# Editing a minibinder against a DUF4276 family protein

The starting design was a 63-residue, three-helix minibinder that lay with its second and third helices, and the loop between them, against a DUF4276 family protein from *Caldiarchaeum subterraneum*.

Target sequence: MVKTIFCEDAYGKGFFRNLIKKIKKAEPHQLGISIKSTRGPFDSKAARAVAAARMRGKVIVVVDAHGKTPLEVESSVKQACGPIDGLHVVVVENAIEDWVVAGECVDPRKENALSYLRHNHRYEKYKLPSYGERIDAEKLAQKLNSFKDFLEALDDP

Starting binder: MLSDEEKLEEIRELLRRARQNLPSEEFYAIISRVFELIDRIDGAPDFDIYVAIYDAVQAYRRQ

Modelled complex:
């Protein structure tokens, strides 16, 4: 049985691999976890990929809200996927960089995370994976509901 | 050890075979092999393969 994580960012596969290694002290494949990127916003093509991945086990879809409410985004993903069991939808408050900056005591709801990282850390997208191993999972889950939801989905057998 | 391109080529051939009128056991063995190969690809196009798997399974189930 293989749990599949879908993320939107092209560099998200490396980010989630490093994050899971830090959280679980094991490689994703040793835990039966497969990580895939849609390389763009969730759409009907992504929904078909979710249905295929569901044949192997539960599925986690991590999507960026980009200013929409979590409920709007979650409803849209679930509507596109249809009534499928074993689907977790995790809505990041604005973008995946929110998880990066919240661990540095910056409130991503009050400051654009990407702009912060670019200005203060010379951030480029290709650097995203390196931040995965730097996240304090316990602290971040206390700050962001999206990350708490991700941890719950990750732990769901 | 196969390169990512060699893995993609094997996946394409497996999916071509899956379009034949196969016994259920043989069809799903092919799908399992495709999943095994895609897990070992680090490159970009693996997402499209999940879509192709979906399409193959839907076509098979309609028969």
């Amino acid at each position: 049985m293989v749990k599949t994580i879908f993320c939107e960012d092209a560099y998200g596969k490396g980010f989630f691999r490093n994050l899971i290694k830090k959280i679980k002290k094991a490689e994703p494949h040793q835990l039966g976890i497969s990580i895939k990127s849609t390389r763009g916003p969730f759409d009907s093509k992504a929904a078909r990929a979710v249905a295929a991945a569901r044949m192997r086990g539960k599925v986690i879809v991590v999507v960026d809200a980009h200013g929409k409410t979590p409920l709007e985004v979650e409803s849209s993903v679930k509507q596109a996927c249809g009534p499928i069991d074993g689907l977790h939808v995790v809505v990041v408050e604005n973008a995946i960089e929110d998880w990066v900056v919240a661990g540095e005591c910056v409130d991503p709801r009050k400051e654009n995370a990407l702009s912060y990282l670019r200005h203060n850390h010379r951030y480029e997208k290709y650097k995203l994976p390196s931040y995965g191993e730097r996240i304090d999972a316990e602290k971040l889950a206390q700050k962001l509901n999206s990350f708490k939801d991700f941890l719950e989905a990750l732990d769901d057998p | 050890m196969l390169s990512d391109e060699e893995k993609l080529e094997e996946i394409r051939e497996l999916l071509r075979r899956a379009r034949q009128n196969l016994p259920s056991e043989e069809f799903y063995a092919i799908i399992s092999r495709v999943f095994e190969l895609i897990d070992r690809i680090d490159g970009a196009p693996d997402f499209d393969i999940y879509v192709a798997i979906y399409d193959a399974v839907q076509a098979y189930r309609r028969q």

The binder's third helix set Phe47, Tyr50, Val51, Ile53, Tyr54 and Val57 along an alanine-rich target helix running from Lys45 to Arg56. The binder's Asp39, Asp46, Asp48 and Asp55 paired with target lysines and arginines, while its loop reached the target's Lys13 and Arg39.

Nothing was measured in the lab: every structure and every effect came from computational prediction. Each candidate was built on, and compared with, the best design so far, here called the template. Edits always refer to binder residues.

## F35A/D39E

In the second helix, Phe35 rested against the target's Arg56, while Asp39 formed a salt bridge to that arginine and a hydrogen bond to the target's Ser34. Against the template, this candidate was predicted to bind far more weakly. It had no reliable docked position. Removing a ring and lengthening an acid may each have disturbed the fit around Arg56.

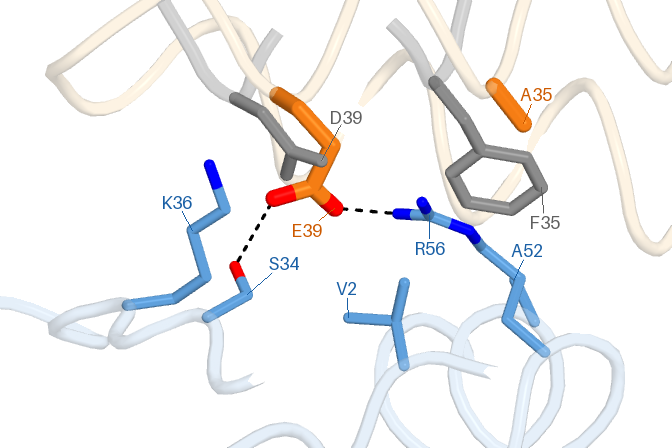
F35A and D39E near the target's Ser34, Lys36 and Arg56, with old side chains gray, new ones orange and target residues blue. Only one of the repeated predictions is pictured each time, with dashes for its possible hydrogen bonds; the description keeps to bonds found in a majority of the models.

## D39E/D42N/Y50R/V57A

Alongside D39E, this candidate changed loop residue Asp42, which made a backbone hydrogen bond with the target's Lys13. In the third helix, Tyr50 contacted the target's Lys36, Ala49, Ala52, Ala53 and Arg56, and Val57 touched its Met55. The predicted consequence was greatly weakened binding, with no dependable pose. Arginine plausibly suited this basic neighborhood poorly, but the edits could not be separated.

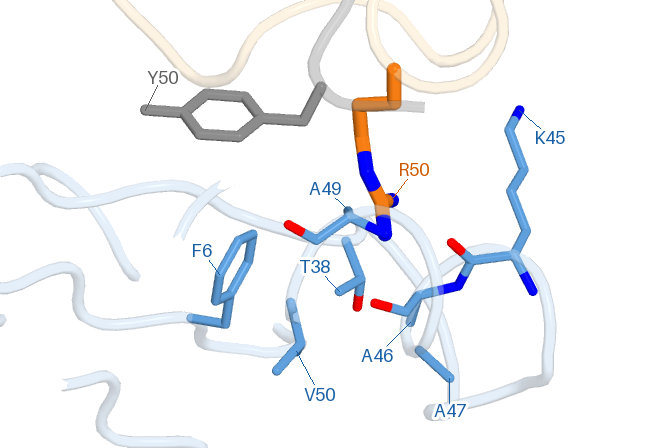
Y50R, laid onto the earlier design's pose, near the target's Phe6, Thr38, Lys45 and Ala49.

## F35Y/D39E/D48S/Y54W

Both binder residues facing Arg56 changed again, together with two in the third helix: Asp48, paired with the target's Lys45, and Tyr54, lying on its Arg48 and Ala51. Modelled affinity fell steeply, and the binder found no convincing placement. Bulkier rings and one less negative charge could all have contributed.

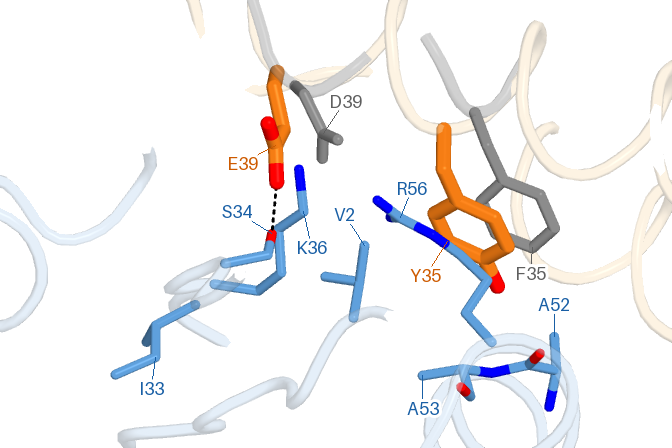
F35Y and D39E beside the target's Ser34, Lys36, Ala52 and Arg56.

## K7L/E9A/P23D/Y50L

Lys7 and Glu9 in the first helix and Pro23 in the following loop had no lasting contact with the target. Tyr50 lay centrally, hydrogen-bonded to the target's Arg56. For predicted binding, these edits were beneficial, and the candidate became the template.

Leu50 gave up that hydrogen bond and the contact with the target's Ala53, kept Lys36, Ala49 and Ala52, and reached Phe6. The binder's Gly43 gained a backbone hydrogen bond with Lys13, and its Val51 met Ala49. A compact aliphatic side chain may have seated the helix better, although the distant edits could also have helped.

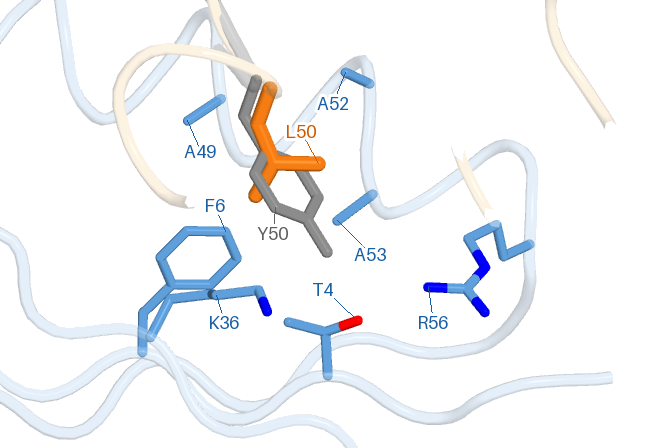
Y50L among the target's Phe6, Lys36, Ala49, Ala52 and Arg56.

## I31V/F35L/F47Y/I53Q

In the new template, Ile31 grazed the target's Met55, Phe35 covered its Ala52, Met55 and Arg56, and Ile53 touched its Ala52. Phe47 occupied a pocket formed by the target's Phe6, Thr38, Lys45, Ala46 and Ala49. The prediction was a large loss of affinity, without a credible pose. Trimming two hydrophobic residues while adding polar groups to two others probably spoiled the nonpolar face.

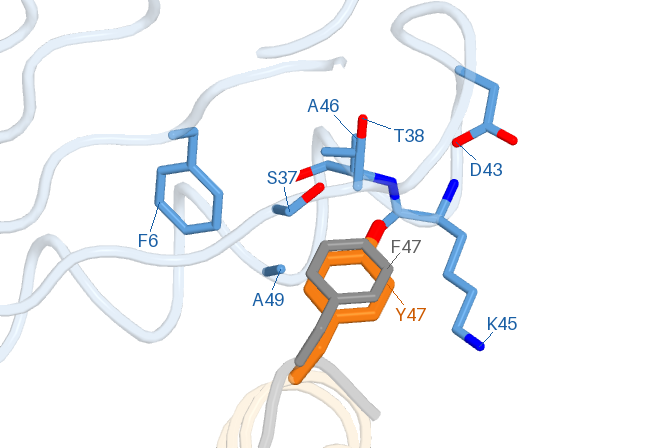
F47Y at the pocket lined by the target's Phe6, Thr38, Lys45, Ala46 and Ala49.

## F35R/V51T

Phe35 sat at the Arg56 end of the target helix, and Val51, in the binder's third helix, lay on the target's Lys45 and Ala49. This candidate was expected to bind much more weakly than the template. Its placement was uncertain. A positive charge beside Arg56 and a hydroxyl against Ala49 were both plausible liabilities.

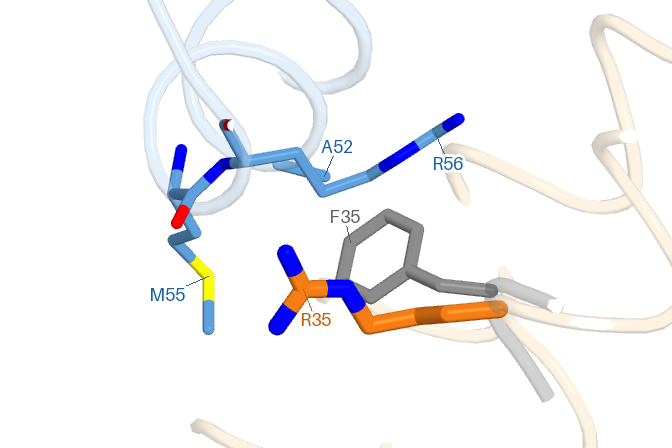
F35R facing the target's Ala52, Met55 and Arg56.

## P45A

Pro45 began the binder's third helix and made no persistent target contact. The computed consequence was strengthened binding, so the edit entered the template. The new alanine also stayed clear of the target, and the binder's Leu50 lost touch with Ala52, so contacts did not explain the gain. Releasing proline's backbone constraint may have let the adjoining loop settle better.

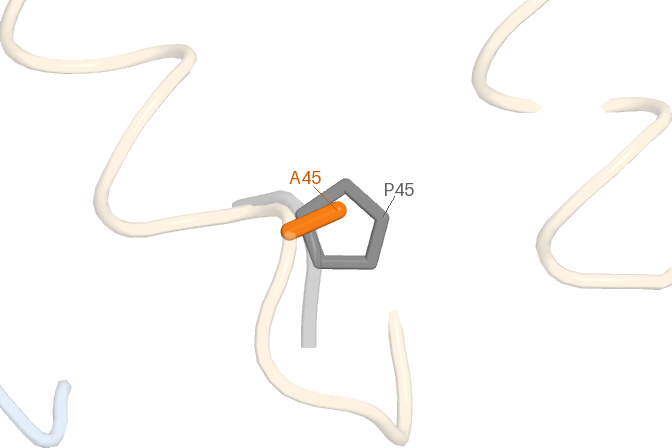
P45A, with no target residue close enough to be drawn.

## Y28N/D39L/D42S/D48K

Tyr28, in the second helix, leaned on the target's Met55. Asp39 now bridged the target's Lys36 as well as Arg56, while Asp42 and Asp48 engaged its Lys13 and Lys45. With these edits, predicted affinity dropped sharply.

The binder's Asn28 and Lys48 held no stable contacts, Leu39 only brushed Arg56, and Ser42 only brushed Lys13. Removing three acids and adding a lysine likely undermined the charge match with this basic surface.

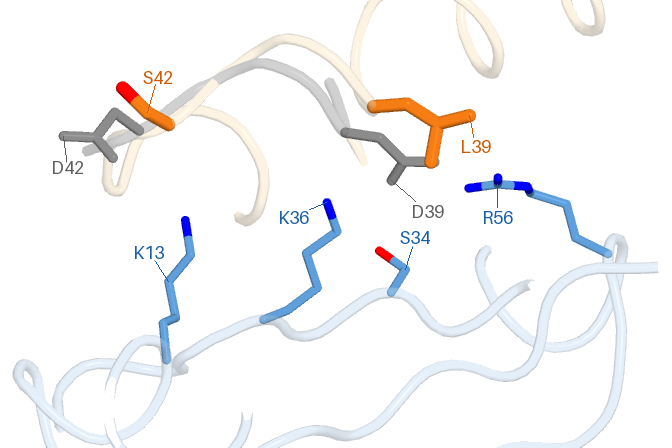
D39L and D42S near the target's Lys13, Ser34, Lys36 and Arg56.

## Y28A

Here only Tyr28, the binder's ring against the target's Met55, was changed. For modelled binding, the edit was essentially inconsequential, and the template stayed. Alanine no longer reached the target, suggesting that this peripheral contact contributed little.

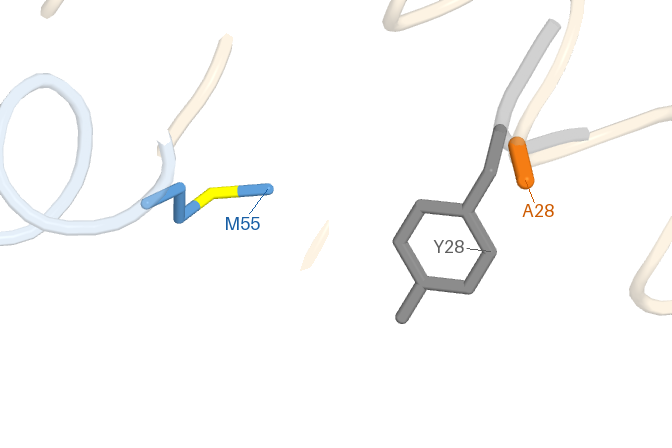
Y28A opposite the target's Met55.

## G43Y/D48W/Y54W/V57L

Loop residue Gly43 made a backbone hydrogen bond with the target's Lys13. Along the third helix, Asp48 paired with the target's Lys45, Tyr54 covered its Arg48 and Ala51, and Val57 met its Met55. The predicted outcome was a severe loss of affinity.

The binder's Trp54 and Leu57 kept their partners, but Trp48 merely rested on Lys45, and the backbone bonds from positions 42 and 43 to Lys13 disappeared. Added bulk apparently could not replace those polar interactions.

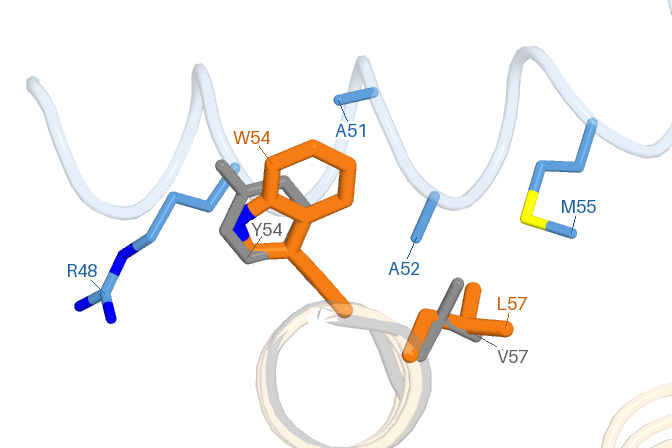
Y54W and V57L along the target's Arg48, Ala51, Ala52 and Met55.

## Y28F/F47T

This pair altered the binder's Tyr28, on Met55, and Phe47, in the pocket beside the target's Phe6. The candidate was predicted to bind more weakly than the template.

Phe28 scarcely reached Met55. Thr47 exchanged the pocket packing for a hydrogen bond to the backbone of the target's Ser37, and the binder's Asp46 lost its salt bridge to Lys36. An underfilled pocket was a reasonable explanation given the tolerance of Y28A, though F47T was never tried alone.

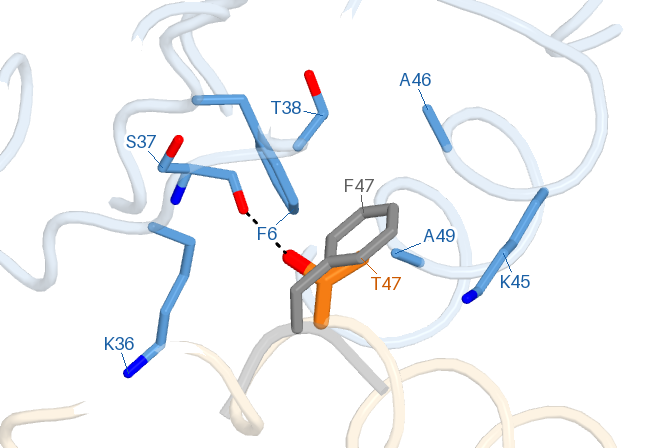
F47T near the target's Phe6, Ser37, Thr38 and Ala49.

## D39Y/I53P

Asp39 linked the target's Ser34, Lys36 and Arg56, while Ile53 touched its Ala52 from the middle of the third helix. The expected consequence was drastically weakened binding, and no trustworthy pose emerged. Tyrosine could not supply the salt bridges, and a mid-helix proline probably distorted the backbone.

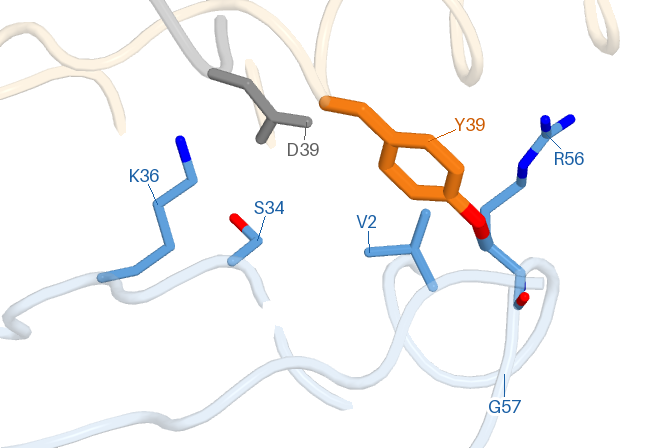
D39Y beside the target's Ser34, Lys36 and Arg56.

## D39E/D42W/L50W/V51E

Besides Asp39 and the Lys13-binding Asp42, these edits replaced Leu50, against the target's Phe6, Lys36 and Ala49, and Val51, against its Lys45 and Ala49. Computed affinity plunged, leaving no well-defined complex. Tryptophan may have crowded the central site and glutamate buried a charge, but neither was isolated.

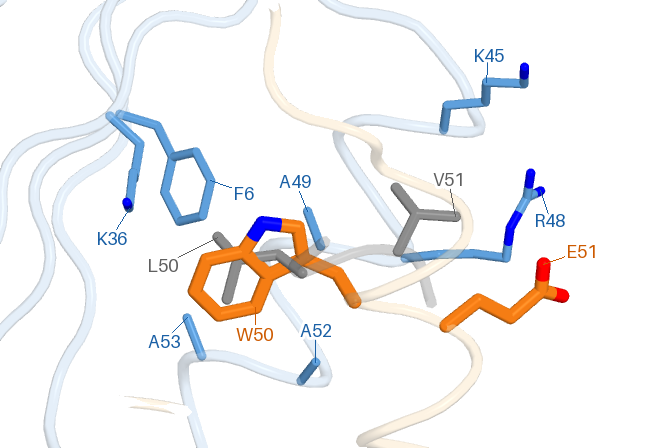
L50W and V51E near the target's Phe6, Lys36, Lys45 and Ala49.

## A44G/F47W

Loop residue Ala44 rested on the target's Arg39, and Phe47 filled the neighboring pocket. For predicted binding, the pair was harmful.

Trp47 kept the pocket contacts and also reached the target's Phe42, but Gly44 hardly touched Arg39, and the binder's Tyr28 left Met55. The larger ring may have shifted the binder, or glycine loosened the loop. Either way, reaching further into the pocket did not ensure a better design.

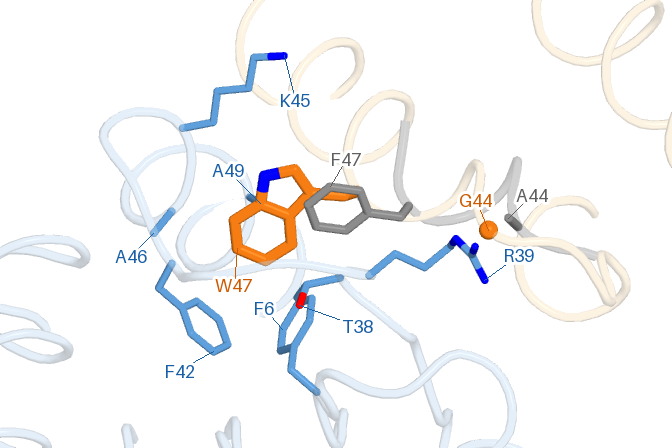
A44G and F47W near the target's Phe6, Thr38, Arg39 and Phe42.

## F47N

The binder's Phe47, enclosed by the target's Phe6, Thr38, Lys45, Ala46 and Ala49, was now edited alone. The prediction was a major loss of affinity. Of those partners, asparagine kept only Thr38, and the binder's Asp42 lost its backbone bond with Lys13. A short polar side chain presumably left the hydrophobic pocket unsatisfied.

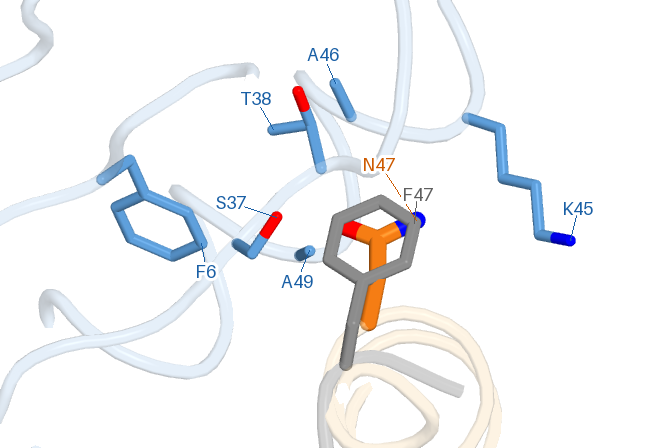
F47N among the target's Phe6, Thr38, Ala46 and Ala49.

## I31L/D39S/I53V/D55E

Ile31 skimmed the target's Met55, Asp39 bound its Ser34, Lys36 and Arg56, Ile53 touched its Ala52, and Asp55, in the third helix, paired with its Arg48. This candidate was modelled as binding far more weakly than the template.

The binder's Leu31, Val53 and Glu55 preserved their contacts, whereas Ser39 kept none and Ala44 came away from the target's Arg39. The missing carboxylate was a plausible cause, though unproven amid the other edits.

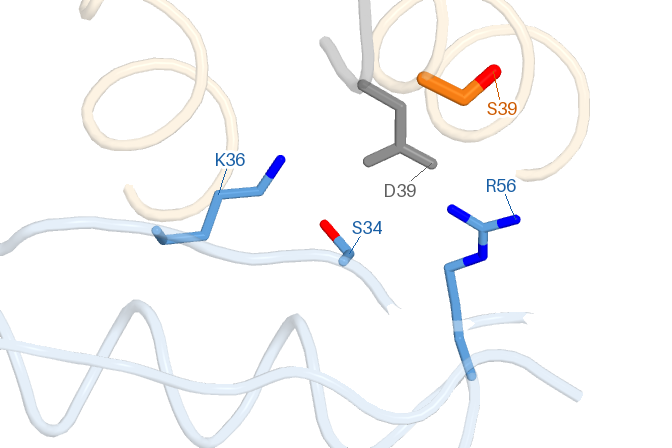
D39S opposite the target's Ser34, Lys36 and Arg56.

## F35Y/D55V

Phe35 lay across the target's Ala52, Met55 and Arg56, and Asp55 formed the salt bridge to its Arg48. The predicted consequence was much weaker binding.

Tyr35 retained the packing and added a hydrogen bond to the backbone of Ala52, while Val55 lost the target and the binder's Tyr28 left Met55. The broken ion pair, or a shift to accommodate the hydroxyl, may have outweighed the new bond.

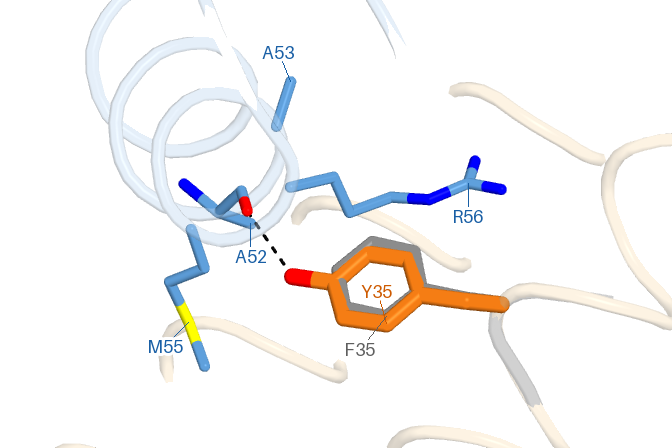
F35Y against the target's Ala52, Met55 and Arg56.

## F47M

Phe47, the binder's occupant of the pocket beside the target's Phe6, was again the only residue edited. Expected affinity was roughly preserved, and the template was retained.

Methionine contacted the target's Phe6, Ser37, Thr38, Ala46 and Ala49, though no longer Lys45. Taken with the other edits here, this suggested that the pocket needed a well-fitting nonpolar side chain, aromatic or otherwise.

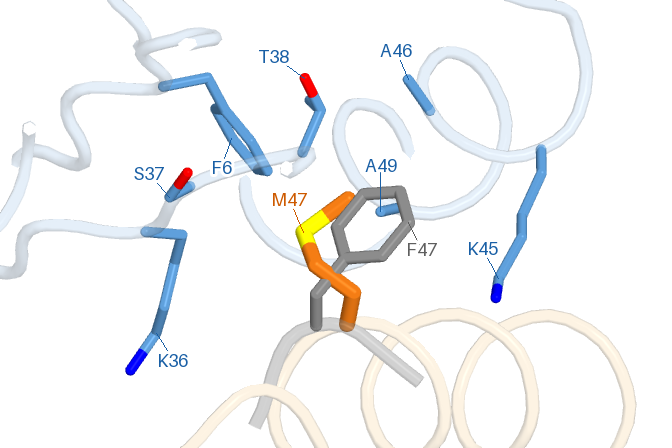
M47 replacing phenylalanine (F47M) among the target's Phe6, Ser37, Thr38, Ala46 and Ala49.

## I38S/A44T

Ile38, in the second helix, lay against the target's Lys36, and Ala44 against its Arg39. For computed binding, the pair was beneficial, and it became the template.

Ser38 made only a glancing contact with Lys36. Thr44 packed against the target's Ala10 and Arg39 and hydrogen-bonded to that arginine, including through backbone, while the binder's Asp48 gained a salt bridge to it. A better-anchored loop may explain the gain, although neither edit was tested alone.

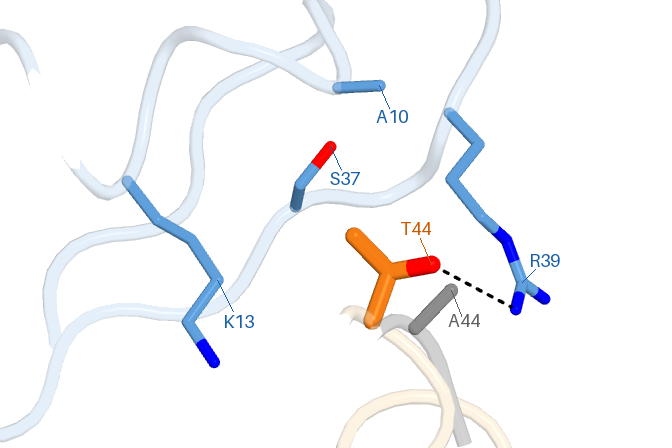
A44T near the target's Ala10, Lys13, Ser37 and Arg39.

## The resulting design

The best design carried K7L/E9A/P23D/I38S/A44T/P45A/Y50L. It had a confidently modelled interface and was predicted to bind far better than the start.

Final binder: MLSDEELLAEIRELLRRARQNLDSEEFYAIISRVFELSDRIDGTADFDILVAIYDAVQAYRRQ

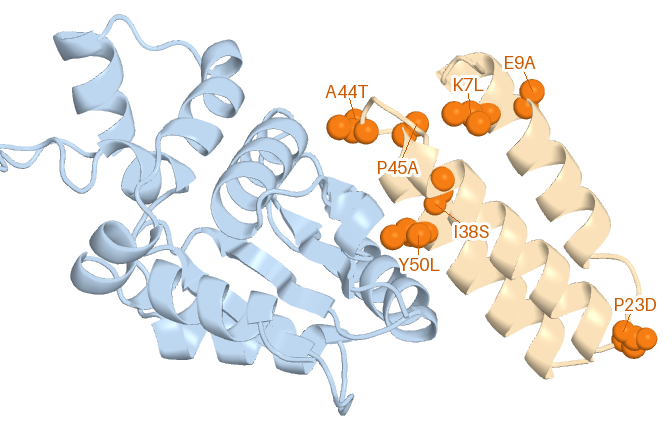
The whole final complex, with the target pale blue, the binder pale orange and side chains that differ from the start as orange spheres.

## What this target wants from a binder

The predictions favored a fitted hydrophobic core bordered by acids. Binder position 47 gave the clearest evidence: phenylalanine or methionine suited the pocket by the target's Phe6, while asparagine did not. Leu50, Val51, Ile53, Tyr54 and Val57 continued the nonpolar face, with Phe35 covering the target's Ala52, Met55 and Arg56. The binder's Tyr28 appeared dispensable.

Around that core, the favored binder set Asp39 against the target's Lys36 and Arg56, Asp46 against Lys13 and Lys36, Asp48 against Arg39 and Lys45, and Asp55 against Arg48. Its loop bound Lys13 through backbone hydrogen bonds from residues 41 to 43, held Arg39 with Thr44, and did better with alanine than proline at 45.

The predictions argued against stripping acids, adding positive charge near the target's basic residues, putting polar groups or excess bulk into the core, and placing proline mid-helix. Every candidate that altered Phe35 or Asp39, even conservatively, fared far worse, but those edits always had company, so keeping both is prudent rather than proven necessary.